# Reshaping a minibinder against a bacterial YHS domain-containing protein

Target, the YHS domain-containing protein: MKLTILRLTIFALFSVTTAFAQQSTVFAPSGKAIRGYDPVAYFTEGKPVQGDSTLSYNYQGANWYFATAQNRDAFKAEPEKYAPQYGGYCAYGTSQGHKAPTEADAWTIENGKLYFNYNKKVQTLWNKDRPGNIQKANTNWPAIKDKDGH

Starting binder, 92 residues: MEEVREALEEYRDRFSEEVYSRLERLVRAAENGAEEERLLDIVDELLESLSDEDAEAFLEMAAELGDNMPPKLRFAFGYLRVRIEDRERAQQ

The site combined a patch around target Tyr92, His98 and Tyr118 with a helical stretch bearing Lys121, Val122, Leu125 and Lys128. The binder met it mainly through helices 3 and 5. All structures and binding effects here were predicted by computation, not measured. Each round made swaps in the parent sequence, the best binder up to that point.

## Round 1: R74H + Y79H

The predicted outcome of R74H + Y79H was a loss, with no reliable pose. On helix 5, Arg74 had hydrogen-bonded to the backbone of target Gln96, while Tyr79 lay against target Lys121 and Val122. Histidine may have been too short for either job.

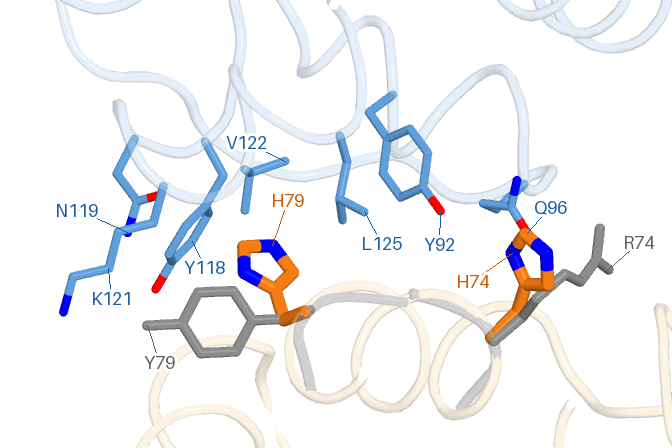
R74H + Y79H overlaid on the parent pose near target Gln96, Lys121 and Val122, with old side chains gray, new ones orange and target residues blue. These views use one predicted model apiece and draw its polar contacts as dashes; the description keeps to bonds found in a majority of the models.

## Round 2: V82D

V82D was evaluated for predicted binding, and the call was unfavorable. Val82, on helix 5, had rested on target Leu125. Aspartate replaced that greasy surface with a charge, and in this background the binder found no convincing placement.

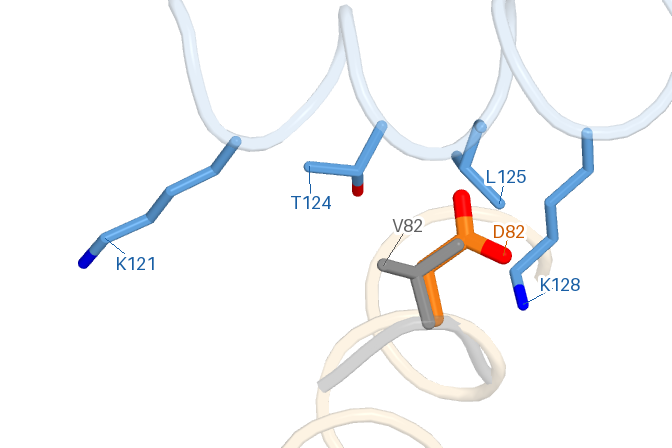
V82D overlaid on the parent pose near target Leu125 and Lys128.

## Round 3: E36D + F75V + Y79L

Against the parent sequence, E36D + F75V + Y79L was predicted to give a poorer binder. Glu36, on helix 3, had hydrogen-bonded to target His98, and Phe75, on helix 5, had nestled among target Tyr92, Gly93, Tyr118 and Val122. Docking became uncertain, plausibly because both Phe75 and Tyr79 lost their broad rings.

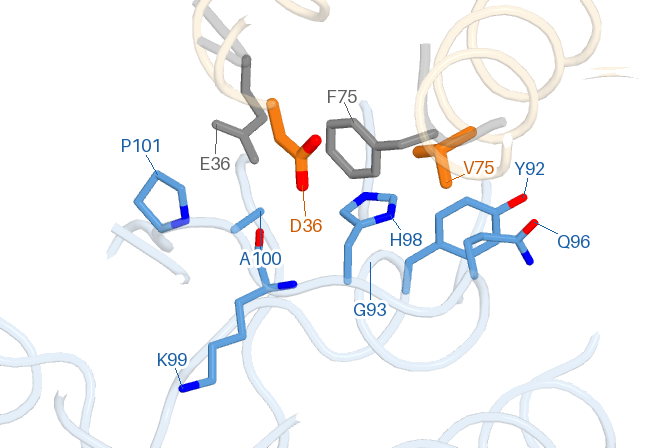
E36D and F75V near target Tyr92, Gly93 and His98.

## Round 4: E36D + Y79F + D86E

When E36D + Y79F + D86E was modeled, the complex was essentially unaffected, and the parent sequence stayed. Asp36 kept the bond to target His98, trading Ala100 and Tyr118 for Pro101. Phe79 preserved tyrosine's contacts, suggesting the hydroxyl was dispensable. Neither acid at binder position 86 engaged the target steadily.

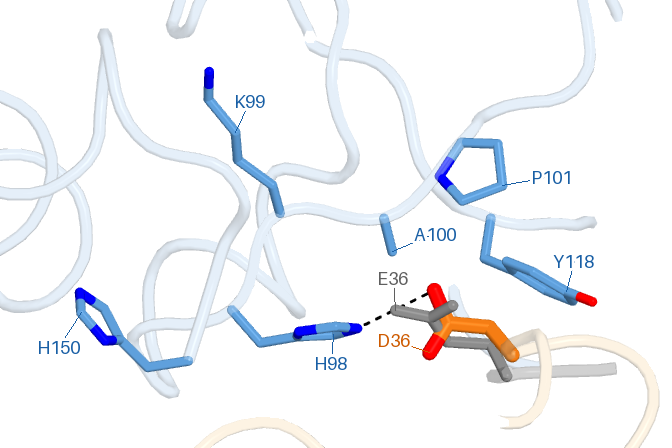
E36D near target His98, Pro101 and Tyr118.

## Round 5: E36Y + P71L + R74G

In a word, the prediction for E36Y + P71L + R74G was worse. Pro71, on helix 5, had fitted against target Gly97 and His98. Glycine removed the arm reaching target Gln96, and tyrosine added bulk at binder position 36. Without a dependable pose, I could not apportion blame.

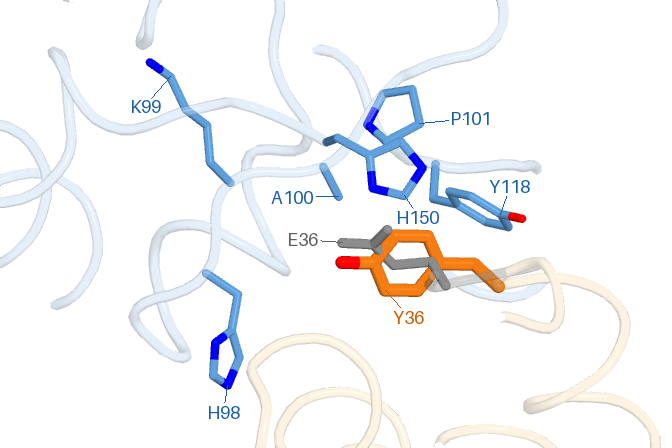
E36Y near target His98, Ala100 and Tyr118.

## Round 6: P71D + K72H + V82I

The model said P71D + K72H + V82I weakened the interface, leaving the pose unresolved. Binder Pro71 and Lys72 had both touched target His98. Isoleucine was a mild change beside target Leu125, so I suspected the charge replacing proline, though it was not tested alone.

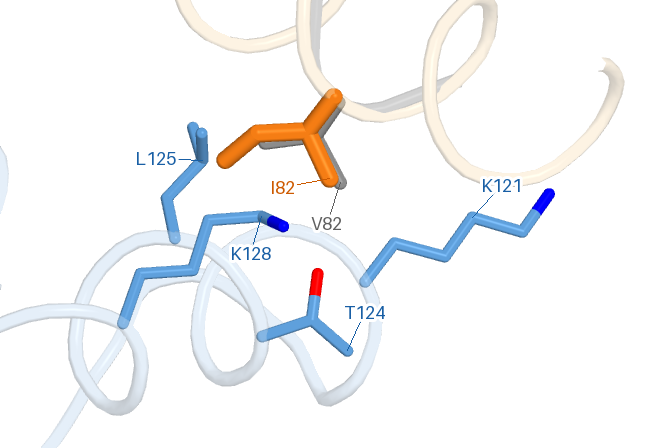
V82I overlaid on the parent pose near target Leu125 and Lys128.

## Round 7: E36L + R74K + V82W

For E36L + R74K + V82W, the computed outcome was a loss, with no trustworthy pose. Leucine could not hydrogen-bond to target His98, lysine offered target Gln96 fewer donors than arginine, and tryptophan may have crowded target Leu125.

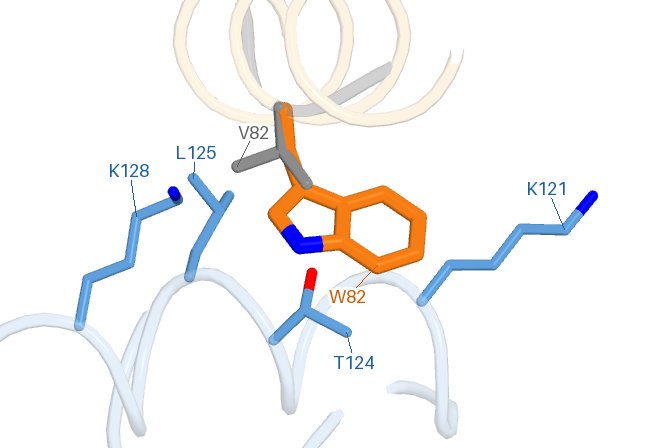
V82W overlaid on the parent pose near target Thr124, Leu125 and Lys128.

## Round 8: E36I + K72N + V82D

The call on predicted binding for E36I + K72N + V82D was strongly favorable, and this became the parent sequence. Ile36 gave up the hydrogen bond but lay against target His98 and Tyr118, while Asn72 still touched His98. Asp82 kept contact with target Leu125 and formed a salt bridge to Lys128. Binder Asp86 replaced Glu85 as another partner for that lysine, and Phe75 reached target Cys90.

V82D had lost on its own, so its value apparently depended on its companions, which may have seated the binder so the charges could pair.

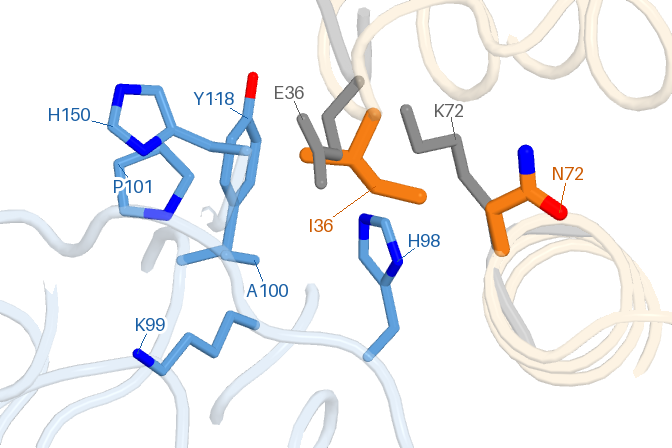
E36I and K72N near target His98, Ala100 and Tyr118.

## Round 9: L40F + D86S

Compared with the new parent sequence, L40F + D86S was predicted to bind far more poorly. On helix 3, Phe40 kept leucine's contact with target Tyr118 and added Val122, but Ser86 abandoned target Lys128. Losing that salt bridge seemed the likelier cost, although the larger ring could also have fitted badly.

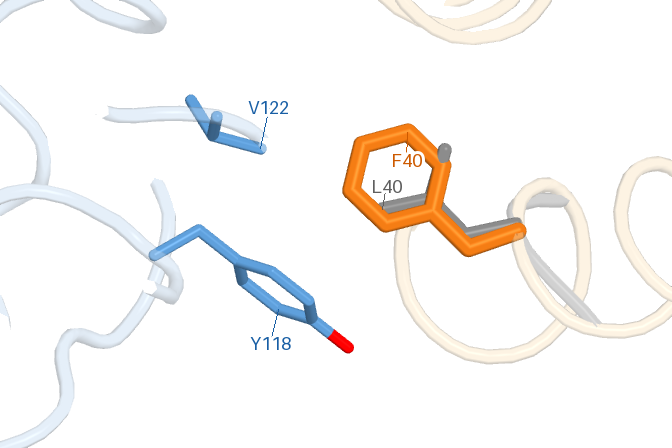
L40F near target Tyr118 and Val122, with the old binder overlaid on the new pose.

## Round 10: I36P + D44E + P71I

When I36P + D44E + P71I was modeled, the complex was severely destabilized and had no settled pose. Proline could have distorted helix 3 where it met target His98 and Tyr118, and isoleucine may have been awkward against target Gly97. Binder Asp44 had made no lasting contact.

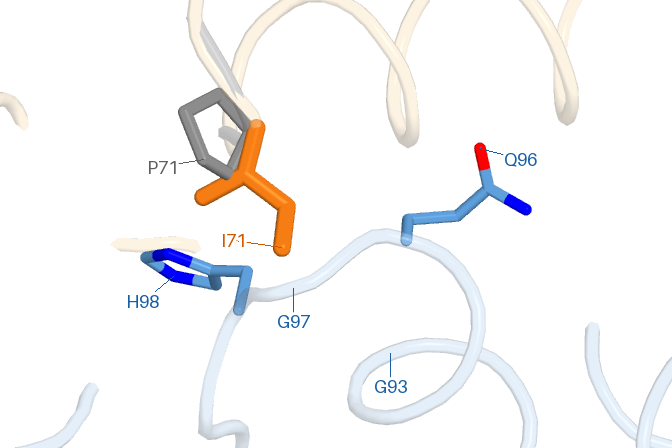
P71I overlaid on the parent pose near target Gly97 and His98.

## Round 11: L40I + D44V + N72I

I would sum up the prediction for L40I + D44V + N72I as much worse. Leu40 had touched target Tyr118, and Asn72 target His98. Each replacement was beta-branched, which can be awkward in a helix, but with the placement uncertain this remained a guess.

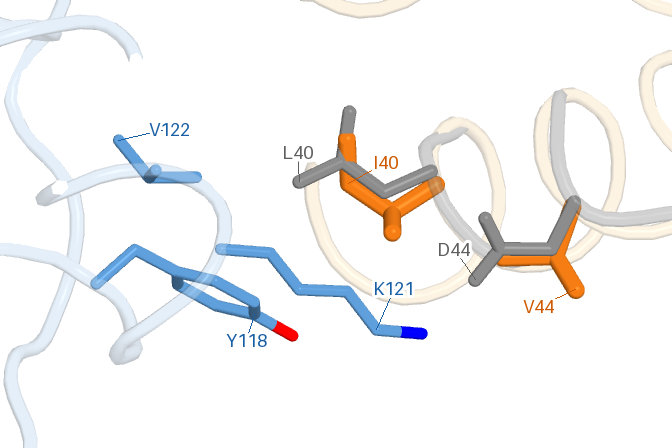
L40I and D44V overlaid on the parent pose near target Tyr118 and Val122.

## Round 12: P71E

According to the model, P71E greatly weakened the interface. This swap alone cost the binder a credible pose. Proline's compact, nonpolar ring probably suited target Gly97 and His98 better than a flexible acid, consistent with the earlier losses involving this position.

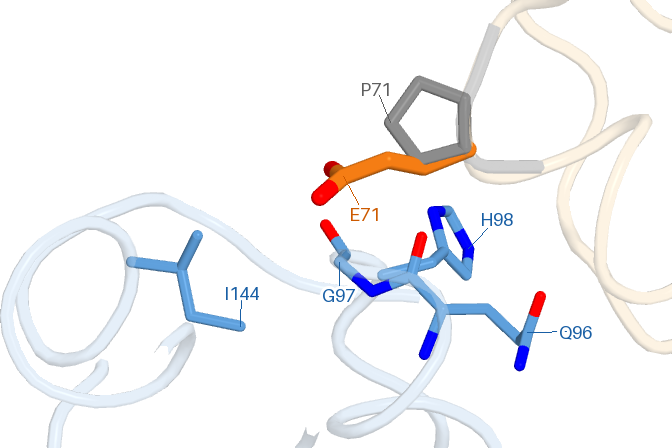
P71E overlaid on the parent pose near target Gly97 and His98.

## Round 13: G78N

The predicted outcome of G78N was an improvement, and it was carried forward. Gly78, on helix 5, had only grazed target Tyr92 and Leu125. Asparagine hydrogen-bonded to Tyr92 and Gln96, apparently filling a gap with polar partners waiting. Binder Ile36 also picked up target Ala100, and Glu37 reached Pro101.

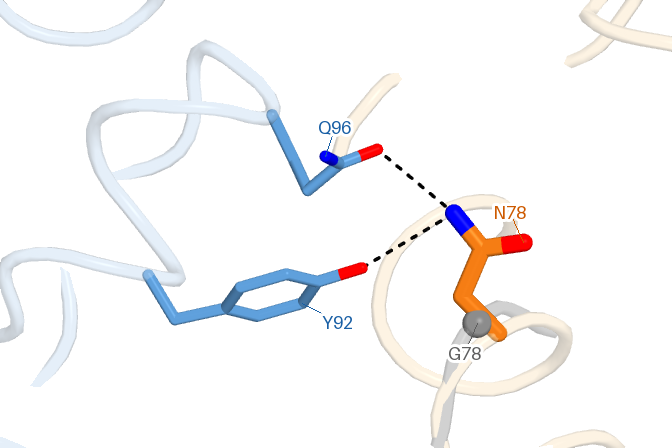
G78N near target Tyr92 and Gln96.

## Round 14: E35L + F75L + Y79E

On evaluation, E35L + F75L + Y79E was strongly unfavorable for predicted binding, with no clear pose. Glu35, in a binder loop, had touched target His150. Leucine probably underfilled Phe75's seat between target Tyr92 and Val122, while glutamate could not supply Tyr79's flat face, despite having target Lys121 nearby.

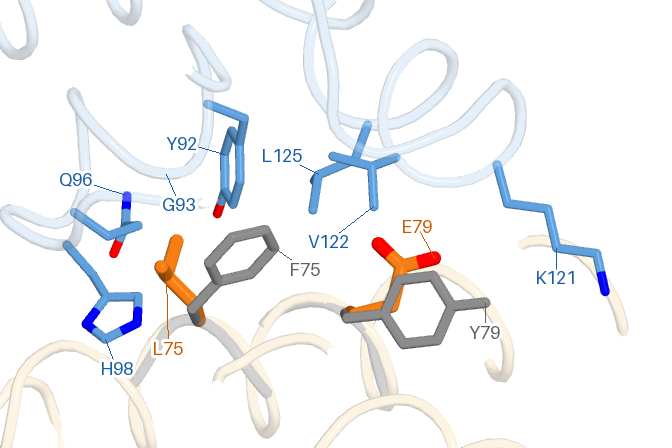
F75L and Y79E overlaid on the parent pose near target Tyr92, Lys121 and Val122.

## Round 15: N72Y + F75Q

Against the parent sequence, N72Y + F75Q was expected to leave a far poorer binder, and it could not be placed with confidence. Tyrosine added bulk beside target His98, and glutamine put a polar amide in Phe75's largely nonpolar seat. Every replacement of Phe75 had accompanied a loss, though always alongside other swaps.

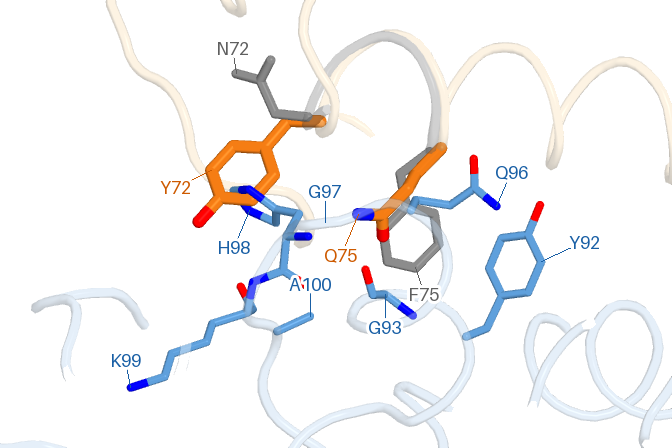
N72Y + F75Q overlaid on the parent pose near target Tyr92, Gly93 and His98.

## Round 16: E37H + R83E + R89Y

Modeling E37H + R83E + R89Y left the complex about as stable, so the swaps were not kept. His37, on helix 3, hydrogen-bonded to target Tyr118 but lost Pro101. On helix 5, Glu83 and Tyr89 removed positive charges near target Lys121 and Lys128, without forming salt bridges. Binder Ile36 gained a backbone bond to target His150 and lost Ala100. Gains and losses may have cancelled.

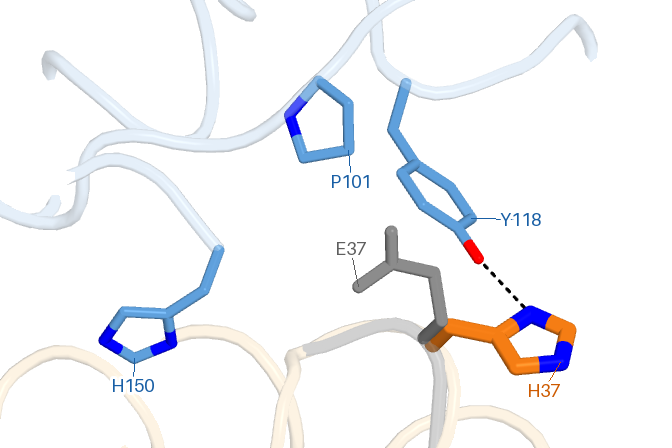
E37H near target Pro101, Tyr118 and His150.

## Round 17: E35Q + R83K

My one-word summary of the prediction for E35Q + R83K was better, and both swaps were kept. Gln35 only brushed target His150. Lys83 stayed against target Lys121, as arginine had, and added a hydrogen bond to its backbone. That bond was a plausible source of the gain, but neither swap was isolated.

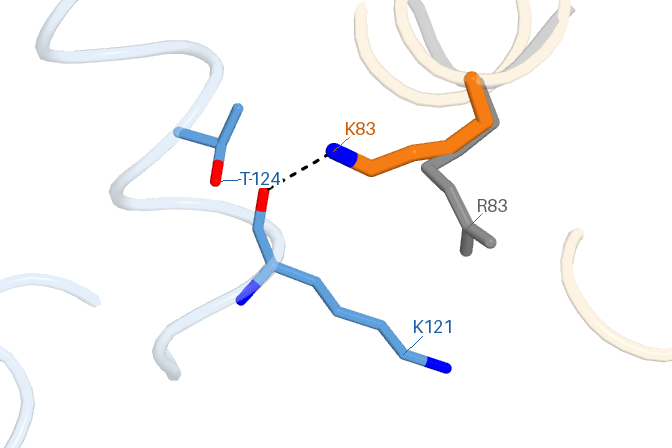
R83K near target Lys121 and Thr124.

## The final design

The best design combined E35Q + E36I + K72N + G78N + V82D + R83K. It had a confidently modeled interface and was predicted to bind far better than the start.

Final sequence: MEEVREALEEYRDRFSEEVYSRLERLVRAAENGAQIERLLDIVDELLESLSDEDAEAFLEMAAELGDNMPPNLRFAFNYLRDKIEDRERAQQ

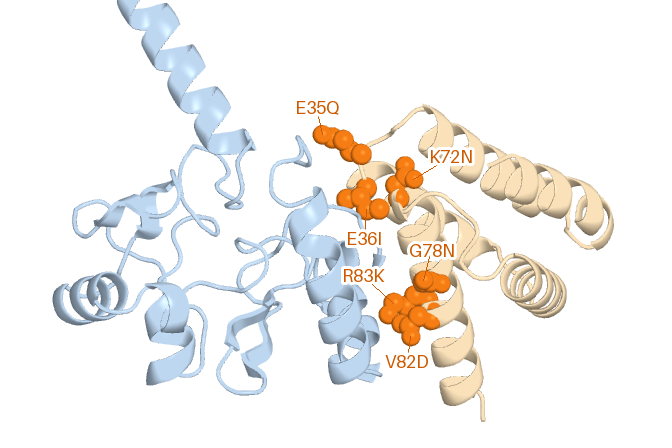
The final complex, with the target pale blue, the binder pale orange and side chains differing from the start as orange spheres.

## What this target wants

The predictions favored a nonpolar center on the binder: Phe75 against target Cys90, Tyr92, Gly93 and Val122, an aromatic ring at 79 over Lys121 and Val122, and compact Pro71 against Gly97 and His98. Ile36 and Leu40 covered target Tyr118, with Ile36 and Asn72 flanking His98.

Around that center, they favored well-placed polar groups: Arg74 and Lys83 reaching the backbones of target Gln96 and Lys121, Asn78 bonding to Tyr92 and Gln96, and aspartates at 82 and 86 pairing with Lys128. Asp82 was favored only after arriving with Ile36 and Asn72.

They argued most directly against an acid at 71 and, through combined swaps, against replacing Phe75 or Arg74, putting a nonaromatic residue at 79, or losing the acid at 86.